# Redesigning a nanobody against the chemotaxis phosphatase CheX

Target, CheX from Desulfuromonadia: MKEHDPFYLAMIKAASQTFENMAFMEVMEHFNPAYEIPADEVVWNSLQVNDPVQGEIRLAVAKTCLKTLTGTIFGIAEDEITSTQMNDILNELLNTIVGLFLTNLCADDQEYKMGLPALGEGELPEVDAQTVSWKLMSSEEDALHIFATGTSLVALNNH

Starting nanobody: QVQLQESGGGLVQAGGSLRLSCAVSGSISGFRFFDWYRQAPGKQRELVASLIIFGVARYADSVKGRFTITRDNAKNTVYLQMNSLKPEDTAVYYCHALSGSYGPRSRWRQYWGQGTQVTVSS

Structure prediction before any mutation:
């Protein structure tokens, strides 16, 4: 078993709790760490964390995974799903993951200031030396890629 | 300070019913989800039911069709109705919730109740 620091494990826990709550699905490290979501299938969003630390957390998933999850959650056929419903689910996934991550990592009663989500499709912004990444998958083998960047946010990693 | 307090557990014969309550000491309107977990002796805690945003309820396969999670905003209470109980349902049941929102002064917090024992005899 690979030993990970509390920062790294807190995100895995947050993602797992989120997918368990929303879909009764487990989340774990991807068995193929080199796997990339095809560019024509990837959708992503990001959320700024502005207080008490500053940084950005991004979530990337396959469009087909998001569509299936959205249909399951709303109990409707995939051909009836709107882009608004898909965006709502993507936003809720990231919002919940970030909330659980911060509560798993930071002191109780900590107040956070967060920005509105941003959305994108296709090319992900490049990862730099200040970025921590998680290559995860669900129990249905859908890839979930999460990125955290920003000096003070990533500094929680060092305690 | 928000607190979660479970009640309604007890001893019941197989085939019986119980309703668990999770009383919240504040408004439940700001919560992202409410869950029920259970933990049997020597086993890991497992998610049983979740009431997520948009009013959607999700259930573990082992309880689907037998258990129902609901909320009463006026009473600030979340319920777990458990029907057709089996000895395998014997566990301590925990209420769990996440509060939080976007925007300035957003506060994100997880809350756990202290648990209530359910024992199902054959």
């Amino acid at each position: 078993m690979k030993e990970h620091d509390p920062f790294y494990l807190a995100m895995i826990k947050a993602a797992s709790q989120t997918f368990e709550n929303m879909a009764f699905m487990e989340v774990m490290e991807h068995f193929n760490p080199a796997y990339e979501i095809p560019a024509d299938e990837v959708v992503w969003n990001s959320l700024q964390v502005n207080d008490p630390v500053q940084g950005e957390i991004r979530l990337a998933v396959a469009k087909t995974c998001l569509k299936t999850l959205t249909g399951t959650i709303f109990g409707i056929a995939e051909d009836e799903i709107t882009s608004t419903q898909m965006n709502d689910i993507l936003n809720e996934l990231l919002n919940t993951i970030v909330g659980l991550f911060l509560t798993n990592l930071c002191a109780d009663d900590q107040e956070y200031k967060m920005g509105l989500p941003a959305l994108g499709e296709g090319e992900l912004p490049e990862v730099d030396a200040q970025t921590v990444s998680w290559k995860l998958m669900s129990s249905e083998e859908d890839a979930l890629h999460i990125f955290a960047t920003g000096t003070s946010l990533v500094a929680l990693n060092n305690h | 300070q928000v607190q979660l307090q479970e009640s309604g557990g007890g001893l019941v014969q197989a085939g019986g019913s119980l309703r668990l309550s999770c009383a919240v000491s504040g408004s439940i309107s700001g919560f992202r989800f409410f869950d029920w977990y259970r933990q049997a002796p020597g086993k890991q805690r497992e998610l049983v039911a979740s009431l997520i945003i948009f009013g959607v309820a999700r259930y573990a396969d082992s309880v689907k069709g037998r258990f129902t999670i609901t909320r009463d905003n006026a009473k600030n209470t979340v319920y777990l109705q458990m029907n057709s109980l089996k000895p395998e349902d014997t566990a301590v049941y925990y209420c769990h919730a996440l509060s939080g929102s976007y925007g300035p002064r957003s506060r994100w917090r997880q809350y756990w109740g202290q648990g209530t024992q359910v024992t199902v005899s054959s």

The site combined helical CheX residues, including Asn21, Met22 and the stretch from Glu92 to Thr103, with loop residues such as Phe24 and Asp109 to Pro117. The nanobody met it with all three CDR loops and part of its framework. Nothing was tested at the bench: the structures and all changes in binding were computed.

Numbering runs sequentially along each chain rather than following an antibody scheme. Each step made replacements in the parent sequence, the best nanobody up to that point.

## Step 1: L98Q and W108L

In CDR3, Leu98 lay against the target's Leu100, while Trp108 covered its Asn95, Gly99 and Met114. The variant ranked far worse and could not be placed reliably on CheX. A polar amide and a smaller side chain probably covered this largely nonpolar patch poorly.

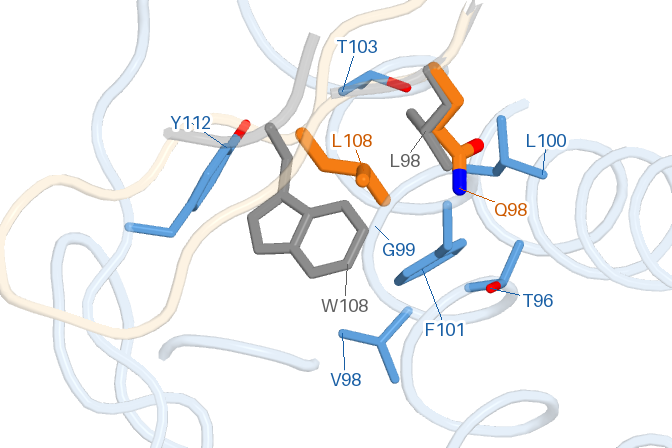
W108L and L98Q are overlaid on the earlier pose near target Gly99, Leu100 and Tyr112, with old side chains gray, new ones orange and target residues blue. Throughout, dashed lines are the polar contacts of just the one model drawn; the description keeps to bonds found in a majority of the models.

## Step 2: S50D and G103L

Ser50 in CDR2 rested on the target's Asn21, and Gly103 in CDR3 grazed its Lys113 and Met114. The pair was predicted to diminish binding greatly, and no dependable pose emerged. Burying a charge beside Asn21 may have been costly, as may losing glycine's flexibility.

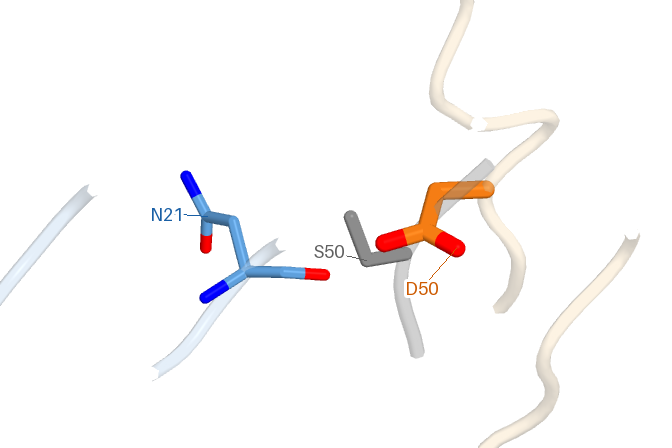
S50D is shown beside target Asn21.

## Step 3: R32Y, F33Y and I52Q

In CDR1, Arg32 formed a salt bridge with the target's Glu92, and Phe33 contacted its Asn21 and Thr96. Ile52 in CDR2 touched the target's Met22. This combination came out far behind in the prediction, with its position uncertain. It removed a charge partner and added polar groups at two nonpolar positions, any of which could have mattered.

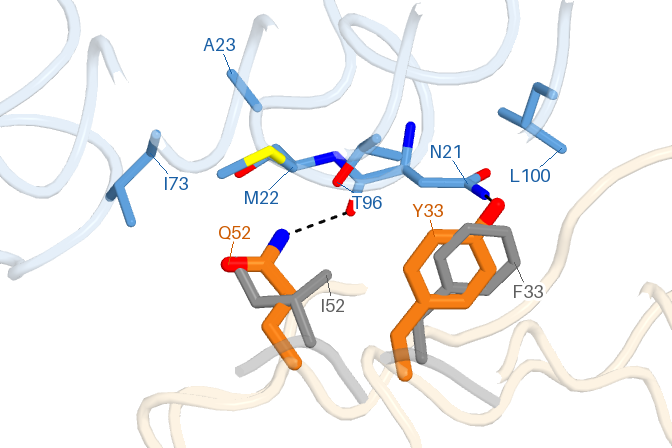
F33Y and I52Q are shown near target Asn21, Met22 and Thr96.

## Step 4: W108D, R109Y and Q110E

Beside Trp108 and its patch on CheX, Arg109 lay against the target's Asp109, and Gln110 touched its Leu100 and hydrogen-bonded to its Thr103 and Asn104. The replacements were predicted to be very harmful, leaving no trustworthy pose. Besides losing the indole ring, CDR3 became more negative near an acidic target loop, which plausibly repelled it.

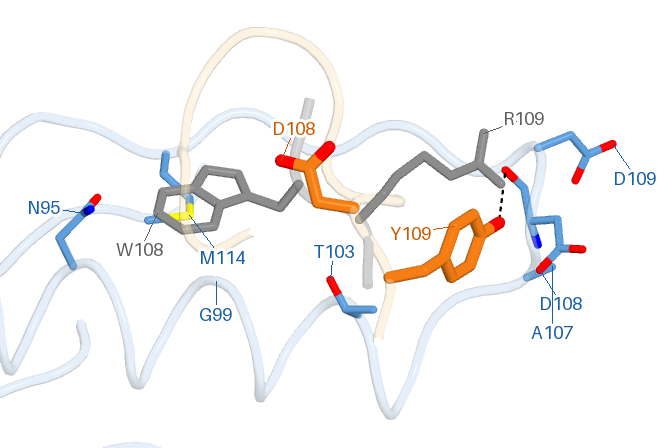
W108D and R109Y are shown near target Gly99, Asp108, Asp109 and Met114.

## Step 5: R58L and R109K

Arg58 in CDR2 lay on the target's Phe24 and hydrogen-bonded to the backbone of its Thr72; Arg109 still contacted the target's Asp109. The variant ranked worse, and its placement was unresolved. Lysine preserved a charge, whereas leucine could not supply Arg58's hydrogen bond, making R58L the likelier, though unproven, cause.

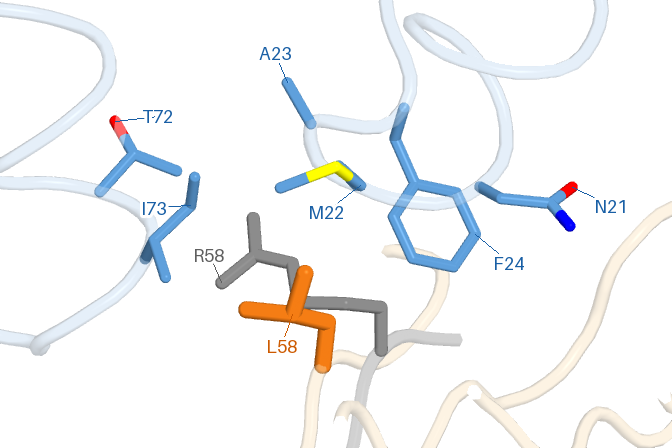
R58L is shown near target Phe24 and Thr72.

## Step 6: I52F, F54L and R109M

In CDR2, Ile52 touched the target's Met22, and Phe54 its Phe74, Asp88 and Ile89. Arg109 adjoined the target's Asp109. The modelled interface improved greatly, and the variant became the parent sequence.

Phe52 reached the target's Glu92 and Thr96 as well as Met22, while Leu54 only brushed its Phe74 and Ile89. Met109 lay against the target's Asp108 and Asp109, and the nanobody's Arg107 gained a salt bridge to the latter. The ring at position 52 may have filled the space between helices better, although its contribution was not isolated.

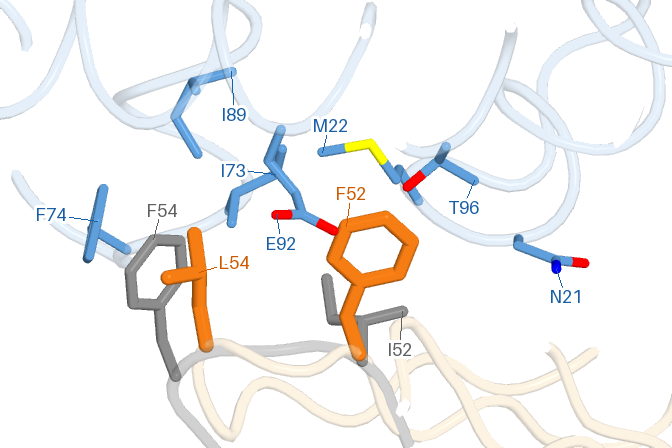
I52F and F54L are shown among target Met22, Phe74, Ile89, Glu92 and Thr96.

## Step 7: S50T, L98I and Q110L

Ser50 rested on the target's Asn21, and Leu98 on its Thr96, Gly99 and Leu100. Gln110 contacted the target's Leu100 and hydrogen-bonded to its Thr103 and Asn104. The set was predicted to boost binding and was carried forward.

Thr50 hydrogen-bonded to both the side chain and backbone of the target's Asn21, perhaps because its branched shape steadied the hydroxyl. Ile98 now touched the target's Gln17. Leu110 gave up glutamine's hydrogen bonds but stayed against the target's Leu100, a suitably nonpolar partner.

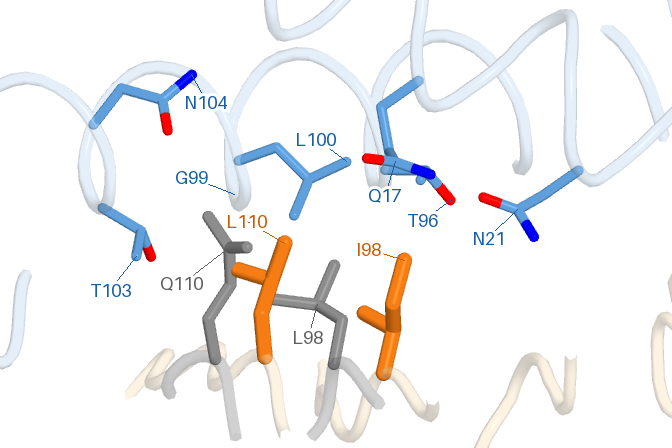
Q110L and L98I are shown near target Gln17, Leu100, Thr103 and Asn104.

## Step 8: F33S, V56Y and P104Y

Phe33 covered the target's Asn21, Met22 and Thr96. Val56 in CDR2 touched the target's Gly75 and shared a backbone hydrogen bond with its Ile73, while Pro104 in CDR3 skimmed its Tyr112 to Met114. The modelled interface deteriorated sharply.

Ser33 hardly reached the target's Asn21, and Thr50 lost its hold on that residue. Tyr56 leaned on the target's Phe74 without the backbone bond, and Tyr104 made little contact. Removing the ring at position 33 probably loosened the packing around Asn21.

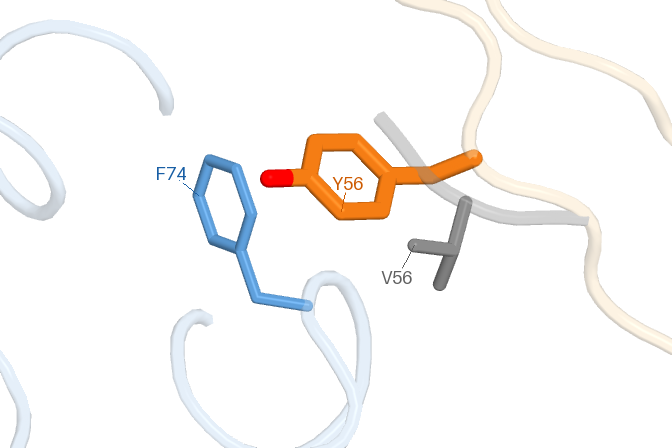
V56Y is shown beside target Phe74, with the old binder overlaid on the new pose.

## Step 9: F33G, Y102E and S106N

Phe33 sat over the target's Asn21, Met22 and Thr96. In CDR3, Tyr102 hydrogen-bonded to the target's Glu92 and touched its Asn95, while Ser106 paired backbones with its Tyr112 and touched its Met114. The variant fell far behind in the prediction and had no reliable pose. Two aromatic contacts were removed, and Glu102 would likely have faced the like charge of the target's Glu92.

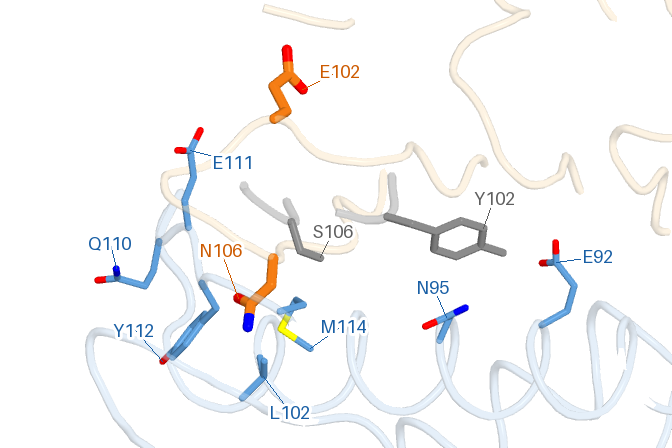
S106N and Y102E are overlaid on the earlier pose near target Glu92, Asn95, Tyr112 and Met114.

## Step 10: F33H, L54W and R105M

Phe33 occupied the same patch, Leu54 grazed the target's Phe74 and Glu92, and Arg105 in CDR3 formed a salt bridge with its Glu111. A large loss of binding was predicted, with no credible placement. Histidine may have been too polar beside the target's Met22, or tryptophan too bulky; the salt bridge was also removed.

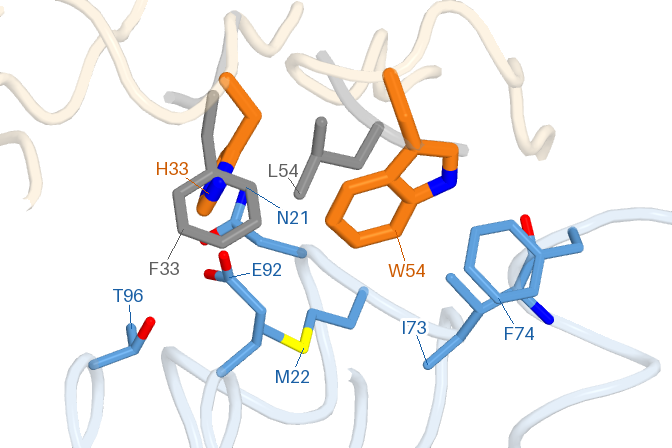
L54W and F33H are overlaid on the earlier pose near target Asn21, Met22, Phe74 and Glu92.

## Step 11: F33Y, D35N and F52R

Phe33 and Phe52 both contacted the target's Met22, with Phe52 also reaching its Ile73 and Glu92. Asp35 in CDR1 hydrogen-bonded to the target's Asn21. The variant ranked far worse.

The nanobody shifted: Tyr33 merely brushed the target's Glu92, and neither Asn35 nor Arg52 kept a stable contact. Val56 and framework Ala60 also came away from CheX. A hydroxyl and a positive charge were probably poor company for the target's nonpolar Met22.

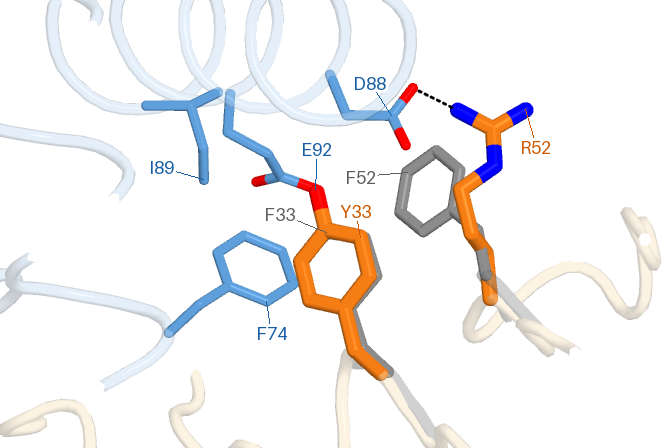
F33Y and F52R are shown near target Phe74, Ile89 and Glu92, with the old binder overlaid on the new pose.

## Step 12: T50S, R107E and M109Y

Thr50 hydrogen-bonded to the target's Asn21. In CDR3, Arg107 lay against the target's Asp109 and Glu111, and Met109 against its Asp109. Together the replacements were predicted to be very harmful.

Ser50 lost the hydrogen bonds, Tyr109 scarcely touched the target's Asp108, and Glu107 sat close to its Glu111. Serine had been tolerated at position 50 earlier, so repulsion between the glutamates probably added to the loss.

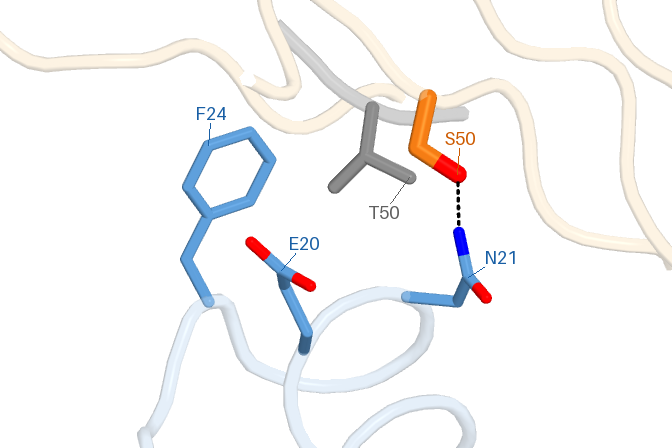
T50S is shown near target Glu20, Asn21 and Phe24.

## Step 13: R105Y and M109R

Arg105 held its salt bridge to the target's Glu111, and Met109 touched the target's Asp109. The variant came out ahead in the prediction and became the parent sequence.

Tyr105 lay against the target's Lys113, and the restored Arg109 hydrogen-bonded to the backbone of its Asp108. The exposed salt bridge was evidently dispensable here. Tyrosine may have suited the lysine's hydrocarbon stem, while arginine suited the acidic loop.

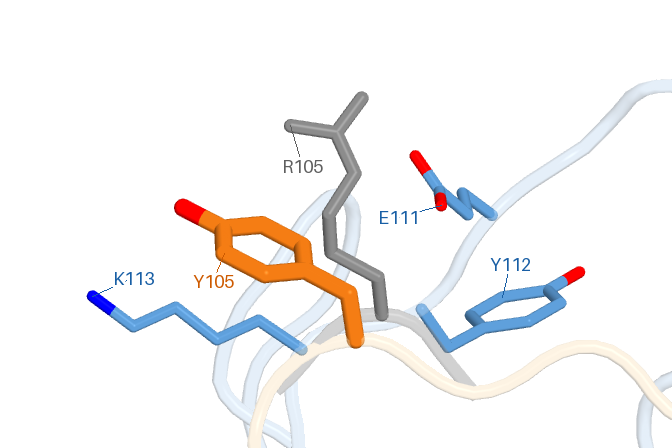
R105Y is shown near target Glu111, Tyr112 and Lys113.

## Step 14: T50L and R58W

Both old residues touched the target's Phe24; Thr50 also hydrogen-bonded to its Asn21, and Arg58 to the backbone of its Thr72. The pair ranked far worse, and no convincing pose was found. The bulkier, more hydrophobic side chains probably crowded this region while leaving polar target groups unpaired.

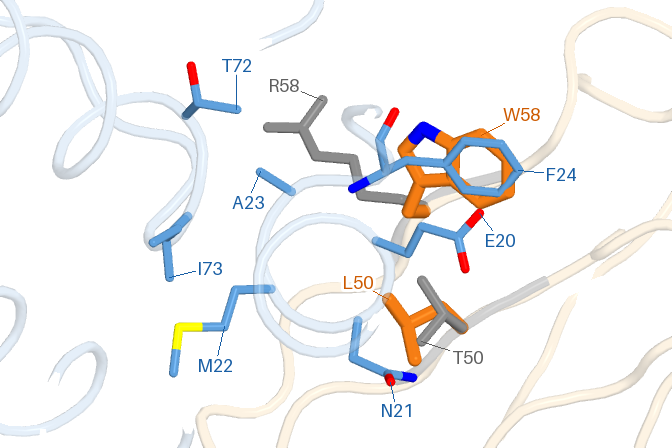
R58W and T50L are overlaid on the earlier pose near target Asn21, Phe24 and Thr72.

## Step 15: S29D, P104E and S106H

Ser29 in CDR1 had no lasting contact with CheX. Pro104 and Ser106 formed backbone hydrogen bonds with the target's Met114 and Tyr112, respectively. The replacements were predicted to be helpful and were retained.

His106 kept the backbone bond and added side-chain packing on the target's Met114. Glu104 made only glancing contact, and Asp29 no steady one. Nearby, Tyr102 reached the target's Leu116 and Pro117, and Tyr105 hydrogen-bonded to its Asp51, although Arg109 lost its backbone bond. CDR3 may have settled more closely overall.

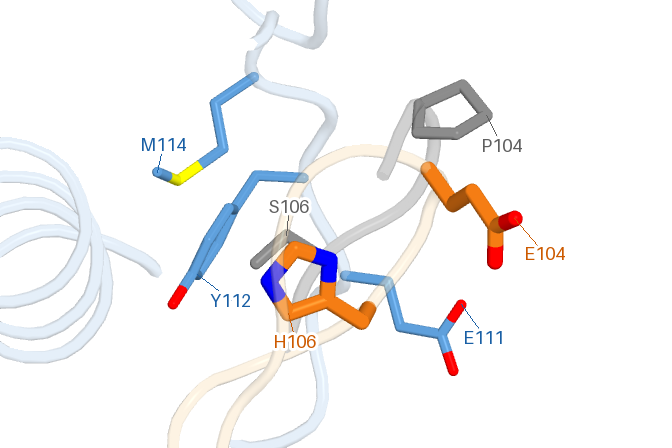
S106H and P104E are shown near target Glu111, Tyr112 and Met114.

## The resulting nanobody

The best design combined steps 6, 7, 13 and 15. It ranked far better than the starting nanobody, and its interface was predicted with confidence.

Final sequence: QVQLQESGGGLVQAGGSLRLSCAVSGSIDGFRFFDWYRQAPGKQRELVATLFILGVARYADSVKGRFTITRDNAKNTVYLQMNSLKPEDTAVYYCHAISGSYGEYHRWRLYWGQGTQVTVSS

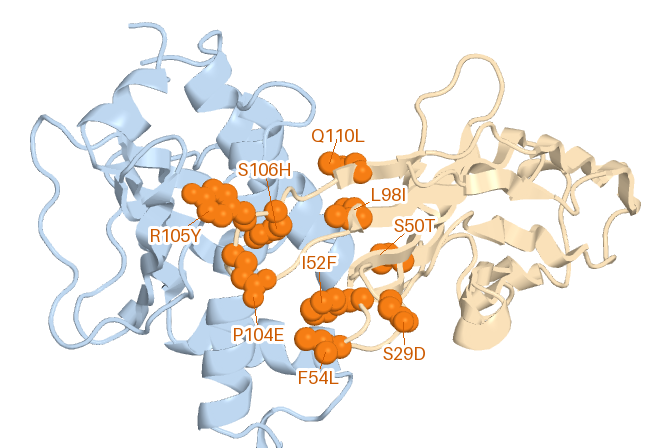
The final complex is shown with the target pale blue, the binder pale orange and side chains that differ from the start as orange spheres.

## What CheX wants from a binder

Because replacements always came in groups, each single preference remains an inference. The predictions favored nonpolar rings at binder positions 33 and 52, against the target's Met22, with Thr50 and Asp35 hydrogen-bonding to its Asn21. They also favored keeping Arg32 by the target's Glu92, Arg58 by its Phe24 and Thr72, and Val56 paired with the backbone of its Ile73.

In CDR3, the predictions favored Trp108 over the target helix around Gly99, aliphatic residues at 98 and 110, tyrosines at 102 and 105, and His106 paired with the backbone of the target's Tyr112. Arginines at 107 and 109 complemented the target's acidic loop, though methionine was tolerated at 109.

The models argued against small or polar replacements for binder Phe33, Phe52 and Trp108, against bulk or charge at position 50, and against losing Arg58. Acidic residues were accommodated at the peripheral positions 29 and 104, but were disfavored where they faced the target's Glu92 or its loop from Asp108 to Glu111.